# Mutating a nanobody against archaeal HypA

The target was HypA from Archaea, a nickel metallochaperone involved in hydrogenase maturation. The site was a mostly helical surface with neighbouring loops.

Target sequence: MAYRVPTDEILVASIAAAIRDMEMIGSQRQFTDLVRDELHHIDPKYGITEERVRRVAINAGLVRVDVKTRDTGEILDITMCPVCSSRLKQIRGETIYRKVATIAKECPICSFSMRATRLVPVRYTFYNAYPRRPISKRDEQRTL

Starting nanobody: EVQLVESGGGLVQAGGSLRLSCVASGIGADLFAMAWYRQPPGNERDWVATIVGNYISYADSVKGRFTVSRDNAKNTLYLQMNSLEPEDTATYYCWDYLKNIWGQGTLVTVSS

Folding the sequences together gives this model.
């Protein structure tokens, strides 16, 4: 049976429900599973990917993300943020040769940034942007 | 228990404006994740607008004409409807997604 794809509106509401009583989630897999459970309350045929949950949650302002990365050493020229799929902002500056060049790329929506070499995400931690109570140091270290 | 009560519906001529209100009451009432739906006569309920935190989205058929907002001090969700058309005739419902609670609805009739 083919899976049904939720609209962004349904997904935004399901993400809000999934994180309602949580202050942080330290696993992309766990975050996606919680959202899938909420979607299945609406329609058990809904399917969802980790990438889409991450992208929509960040772009709707429901979470702040902390991203651990690894430097691959590869030179690359990308235009879209690998974390949230937003268009990267070029940071331009004058080189020692008095030419303006792109010296970094930053995502205007999340905290992701890179310089001349490819960085790849290896771990995501999601913080609820609307917590019902202040996040404690202990809560910051827990996964849900 | 949280309850939602819509008001502000009525008869209006095409091109006119109405503002609908949805008042949330009861222990734990808040307006964090809300939506407006409408049910035209003889049809299924259609999505109109969603507001979740600062995220707002509208159905294509109402973009530019309808505006959702909320006043947390009054626990009230609003739908400002401008440039109304006969096709906007429906019973309008507010919905709290997190609590899965619907209001009773308020009827809007747009005459030509």
């Amino acid at each position: 049976m083919a899976y049904r794809v939720p609209t962004d509106e349904i997904l935004v509401a399901s993400i809000a429900a999934a994180i309602r009583d949580m202050e942080m989630i330290g696993s992309q897999r766990q975050f996606t599973d919680l959202v899938r459970d909420e979607l299945h309350h609406i329609d058990p045929k809904y399917g969802i990917t980790e990438e889409r949950v991450r992208r929509v949650a960040i772009n709707a302002g429901l979470v702040r993300v902390d991203v651990k990365t690894r430097d691959t050493g590869e030179i690359l020229d990308i235009t879209m943020c690998p974390v949230c799929s937003s268009r990267l902002k070029q940071i331009r500056g004058e080189t020692i040769y008095r030419k303006v060049a792109t010296i970094a790329k930053e995502c205007p929506i999340c905290s992701f940034s890179m310089r001349a070499t490819r960085l790849v995400p290896v771990r995501y931690t999601f913080y609820n942007a609307y917590p019902r109570r202040p996040i404690s140091k202990r809560d910051e270290q827990r996964t849900l | 228990e949280v309850q939602l009560v819509e008001s502000g519906g009525g008869l209006v001529q095409a091109g006119g404006s109405l503002r609908l209100s949805c008042v949330a009451s009861g222990i734990g009432a808040d307006l964090f994740a809300m939506a407006w739906y409408r049910q035209p006569p003889g049809n299924e309920r259609d999505w109109v607008a969603t507001i979740v935190g600062n995220y707002i989205s509208y159905a294509d058929s109402v973009k530019g004409r309808f505006t959702v907002s909320r006043d947390n001090a009054k626990n009230t969700l609003y739908l400002q409807m401008n440039s109304l058309e006969p096709e906007d005739t429906a019973t309008y419902y507010c919905w709290d997604y997190l609590k899965n609670i619907w209001g009773q609805g308020t009827l809007v009739t747009v005459s030509s």

Numbering runs sequentially along each chain, without an antibody scheme. All structures and binding effects here are model predictions, so experiments might show something different.

On the target, the site combined a hydrophobic patch (Val12, Ala13, Ala16, Ala17, Ala60, Leu62 and Tyr130) with polar residues including Asp8, Glu9, Arg20, Glu38, His41 and Arg132. Each trial mutated the working design, meaning the best so far, and was compared with it. Mutations always refer to the binder.

## The CDRs across the hydrophobic patch

In trial 1, the F32W variant was predicted to engage the target less strongly than the starting design did. Phe32, in CDR1, had rested against the target's Tyr130. With tryptophan there was no reliable placement of the binder, perhaps because the larger ring did not fit.

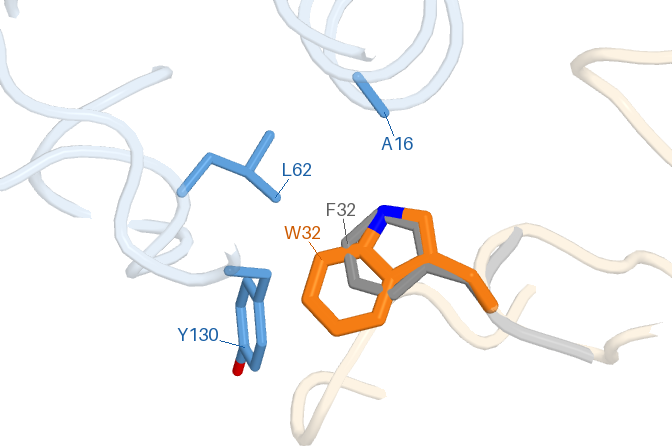
F32W laid onto the earlier pose near target Ala16, Leu62 and Tyr130, with the old side chain gray, the new one orange and target residues blue. Dashes in these pictures mark polar contacts in a single prediction; the text counts only contacts that most of the models share.

Trial 2 combined T50R, V52P and Y97W, which undermined the modelled interaction. In CDR2, Thr50 had grazed the target's Glu9 and Val52 had lain against its Val12. Tyr97, in CDR3, had covered target Ala13, Ser14 and Ala17 and hydrogen-bonded to Ser14. Tryptophan lacks that hydroxyl and proline constrains the backbone, but the uncertain pose left the cause open.

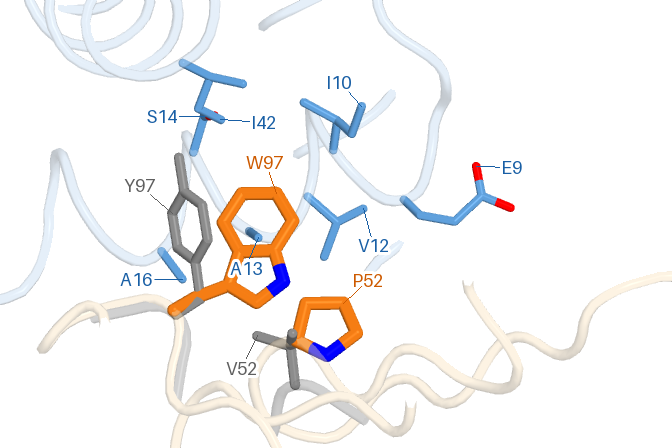
Y97W and V52P laid onto the earlier pose near target Val12, Ala13 and Ser14.

In trial 3, V52Y, N54F and L98D made for a worse predicted binder, with no dependable pose. Asn54, in CDR2, had hydrogen-bonded to the target's Tyr130, while Leu98, in CDR3, had nestled against its Ala16, Ala17 and Arg20. Aspartate may have suited those alanines poorly despite the nearby arginine, or tyrosine at 52 may have crowded target Val12.

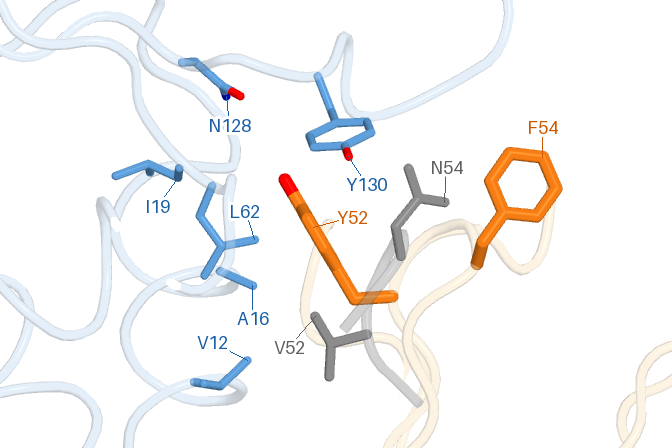
V52Y and N54F near target Val12, Leu62 and Tyr130.

Trial 4's variant, with T50I, Y55F and S57P, was expected to bind more weakly. Within CDR2, Tyr55 had leaned on target Val12 and Ala60, and Ser57, like Thr50, had just brushed Glu9. All three mutations removed a hydroxyl near an acidic part of the site, but no trustworthy pose emerged to show whether that mattered.

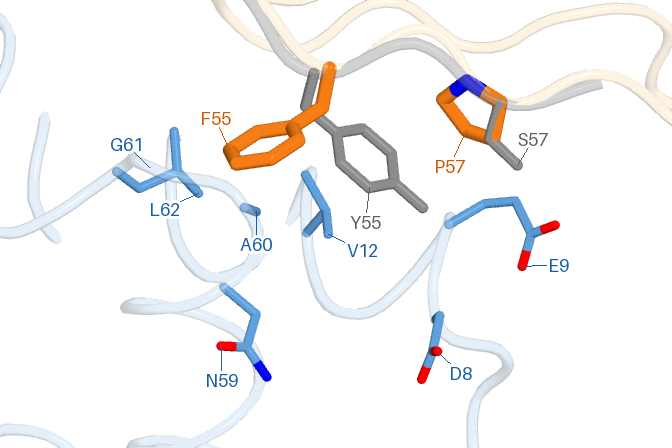
Y55F and S57P laid onto the earlier pose near target Glu9, Val12 and Ala60.

In trial 5, the T50R and Y97R variant engaged the target less strongly in the model. Arginine at 50 could in principle have paired with the target's Glu9, but the binder found no convincing position. Putting a charge where Tyr97 had covered alanines was one plausible cost.

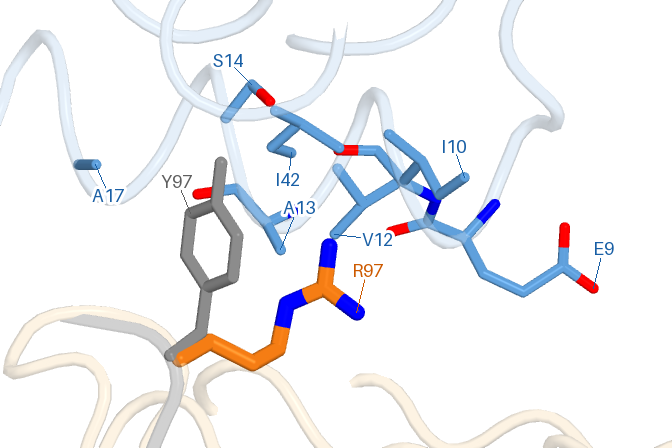
Y97R laid onto the earlier pose near target Ala13, Ser14 and Ala17.

With D30N and Y97G in trial 6, the predicted interaction was weakened and the pose uncertain. Asp30, in CDR1, had made no lasting contact, so losing the Tyr97 ring from the target helix seemed the likelier cause, though it was not tested alone.

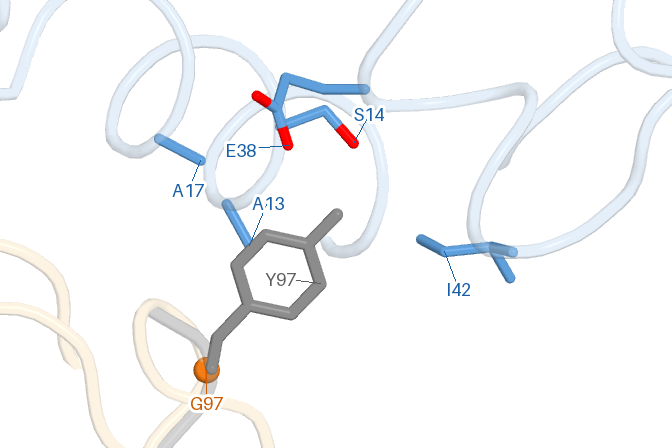
Y97G laid onto the earlier pose near target Ala13, Ser14 and Ala17.

## Around the target's Glu9

In trial 7, S57Y alone made for a worse modelled binder. Serine had only skimmed the target's Glu9, yet tyrosine left the binder without a reliable pose. A rigid, bulky ring may have been hard to accommodate there. The starting sequence remained the working design.

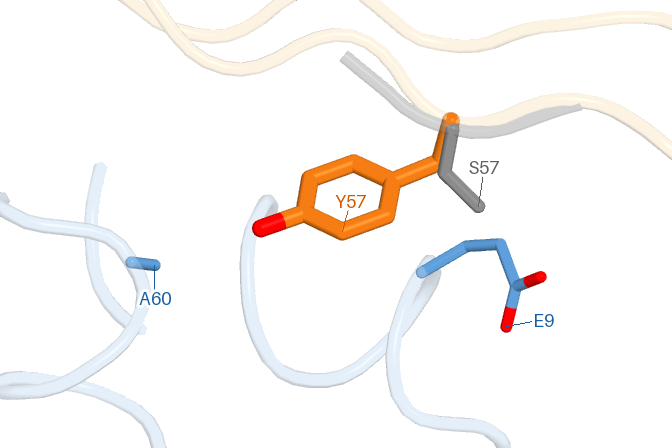
S57Y laid onto the earlier pose near target Glu9 and Ala60.

All told, trial 8's variant, N54Y with Y55W, was predicted to bind far more strongly. Tyr54 traded the asparagine's hydrogen bonds to target Tyr130 for packing against it. Trp55 kept the contacts with target Val12 and Ala60 and extended to Asp8 and Glu9, while the binder's Thr50 settled against Glu9. The broader rings probably buried more surface. Both mutations entered the working design.

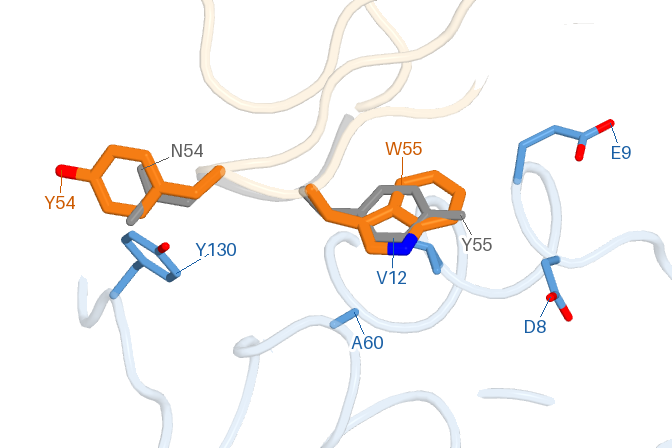
Y55W and N54Y with target Asp8, Glu9, Val12, Ala60 and Tyr130.

In trial 9, the variant carrying T50I, Y97L and L98Y was computed to engage the target far less strongly than the working design did. Thr50, Tyr97 and Leu98 had been touching target Glu9, Ala13 and Ala17, respectively. The replacements could all make nonpolar contacts, yet no credible pose resulted, suggesting that shape mattered as well.

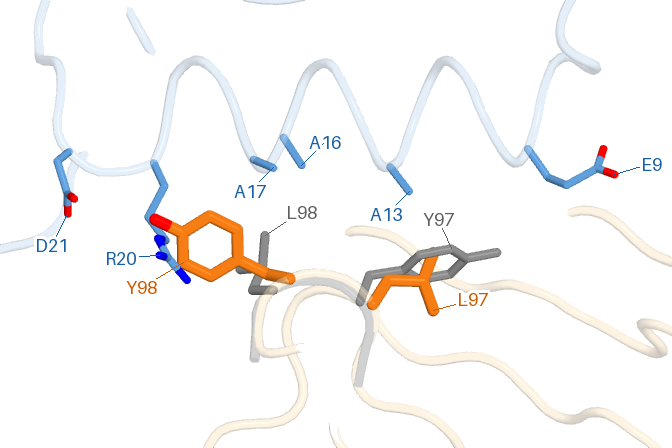
L98Y and Y97L laid onto the earlier pose near target Ala13, Ala17 and Arg20.

Trial 10 brought in I27V, S57K and K99R, and the predicted interaction was reinforced. Lys57 formed a salt bridge with target Glu9, where serine had no stable contact. Val27, in CDR1, newly touched target Glu140, while position 99, in CDR3, lost its faint contact with Arg20. The pose also shifted, bringing Phe32 against target Arg133 and Val52 against Leu62. The salt bridge was an appealing explanation, but no mutation was isolated. All three were carried forward.

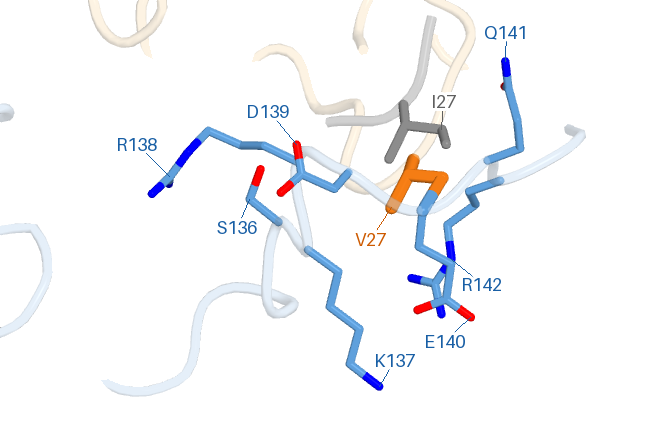
I27V beside the target stretch from Ser136 to Arg142, including Glu140.

## CDR3 and the Tyr130 side of the site

In trial 11, V27I, Y97D and R99K made for a far worse predicted binder, with no settled pose. The mutations at 27 and 99 restored residues that had been compatible with a pose earlier. That cast suspicion on Asp97, which put a short, charged side chain where tyrosine had contacted target Ala13, Ser14 and Ile42.

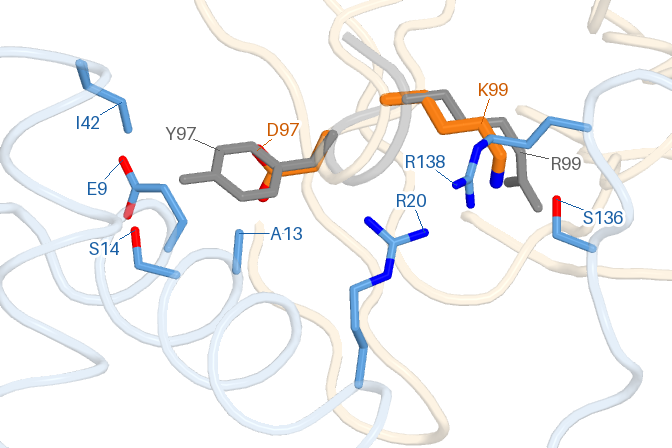
Y97D and R99K laid onto the earlier pose near target Ala13, Ser14, Arg20 and Ile42.

Trial 12's F32N variant was expected to bind far more weakly. Phe32 had been tucked among target Ala16, Leu62, Tyr130 and Arg133, and asparagine gave no dependable pose. Together with F32W, this suggested a need for a hydrophobic group of about phenylalanine's size.

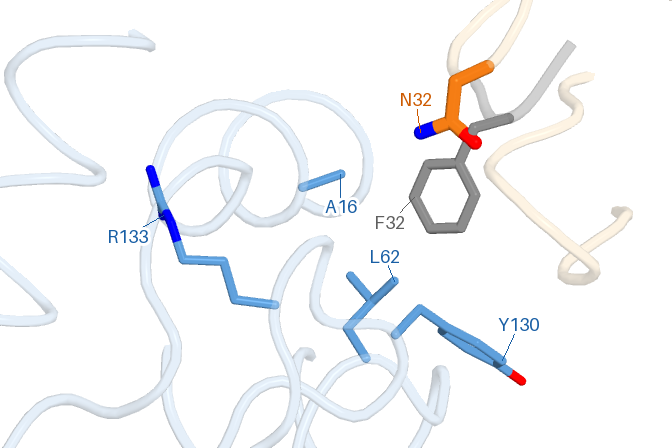
F32N near target Ala16, Leu62, Tyr130 and Arg133.

In trial 13, the G53F and W55F variant engaged the target far less strongly in the model and adopted a different pose. Gly53, in CDR2, had scarcely reached target Tyr130, whereas Phe53 lay against Ala16, Leu62 and Tyr130, the patch Phe32 had used. Phe55 kept target Val12 and Ala60 but lost Asp8 and Glu9. Competition for that patch, the smaller ring at 55, or both could have been responsible.

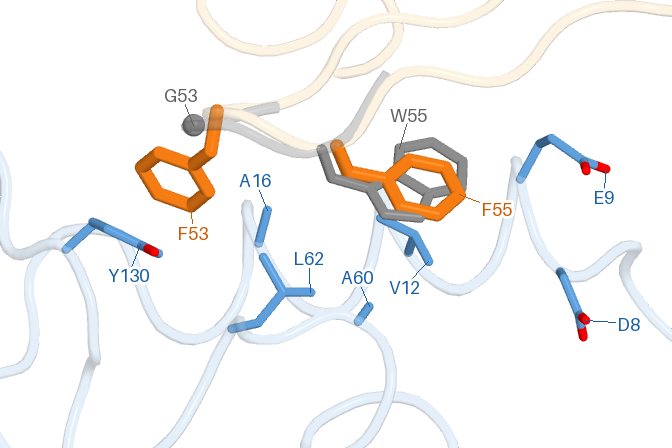
W55F and G53F near target Asp8, Glu9, Val12, Ala16, Leu62 and Tyr130.

Due to N100R in trial 14, the modelled interaction was reinforced. Asn100, in CDR3, had no persistent partner. Arginine reached the target's Glu38 to form a salt bridge, and both lay against and hydrogen-bonded to His41. The pose shifted, separating Phe32 from target Arg133 and Tyr97 from Ser14, but the new contacts apparently outweighed those losses. Arg100 joined the working design.

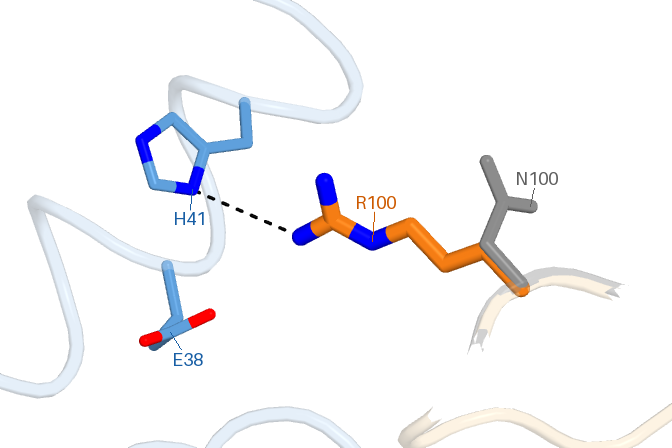
N100R with target Glu38 and His41.

In trial 15, Y54N and R99K made for an essentially unchanged predicted binder. Asn54 hydrogen-bonded to target Tyr130 in place of the ring contact, and Lys99 sat near the similarly charged Arg20 of the target without an evident net penalty. This hinted that Trp55 had mattered more than Tyr54 in trial 8. Neither reversion was kept.

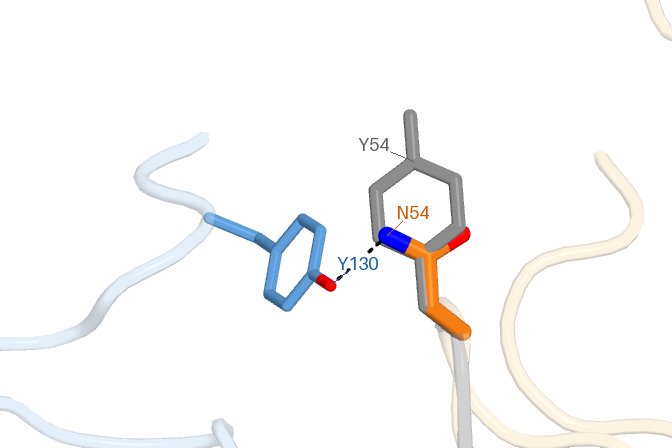
Y54N beside target Tyr130.

All told, trial 16's variant, with Y54G, K57T and R99H, was predicted to bind about as well as the working design. Gly54 hydrogen-bonded to target Tyr130 through its backbone, Thr57 gave up the Glu9 salt bridge for a glancing contact, and His99, like the arginine, had no steady partner. Unless the effects cancelled, the salt bridge was less important than it had looked. The working design stayed as it was.

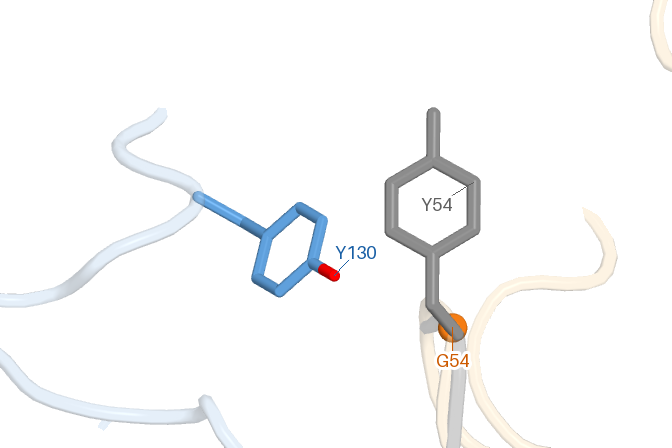
Y54G beside target Tyr130.

## The whole interface

The best design came from trial 14 and carried I27V, N54Y, Y55W, S57K, K99R and N100R. It had a confidently modelled interface and was predicted to bind far better than the start.

Final sequence: EVQLVESGGGLVQAGGSLRLSCVASGVGADLFAMAWYRQPPGNERDWVATIVGYWIKYADSVKGRFTVSRDNAKNTLYLQMNSLEPEDTATYYCWDYLRRIWGQGTLVTVSS

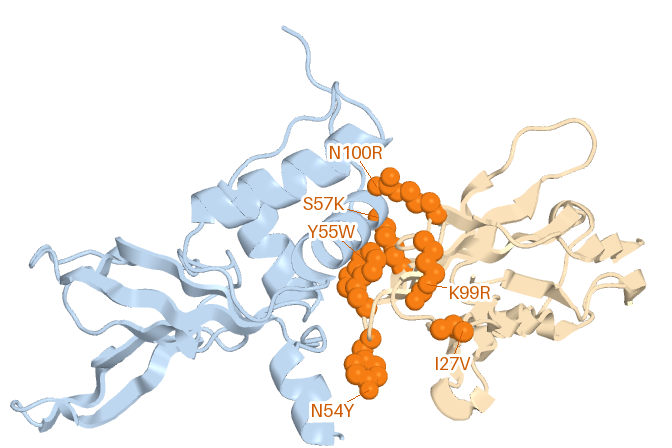
The final complex, with the target pale blue, the binder pale orange and the side chains that differ from the start as orange spheres.

The predictions favored a closely fitted hydrophobic centre. That meant Phe32 against the target's Ala16, Leu62 and Tyr130, and a broad Trp55 spanning its Asp8, Glu9, Val12 and Ala60. Val52, Tyr97 and Leu98 covered target Val12, Ala13 and Ala17, respectively. Every variant that replaced one of these three fared worse, though always with other mutations present.

At the rim, the predictions favored complementary charge, most clearly Arg100 reaching target Glu38 and His41. Lys57 paired with target Glu9, which Trp47 and Thr50 also touched, and Asp30 paired with target Arg132. Lys57 appeared replaceable by threonine, and positions 54 and 99 tolerated several side chains.

The changes to avoid, on these predictions, were tryptophan or asparagine at 32 and tyrosine at 57. With less certainty, the same went for charges at 97 or 98, replacing Thr50, and adding bulk at 53 while shrinking the ring at 55.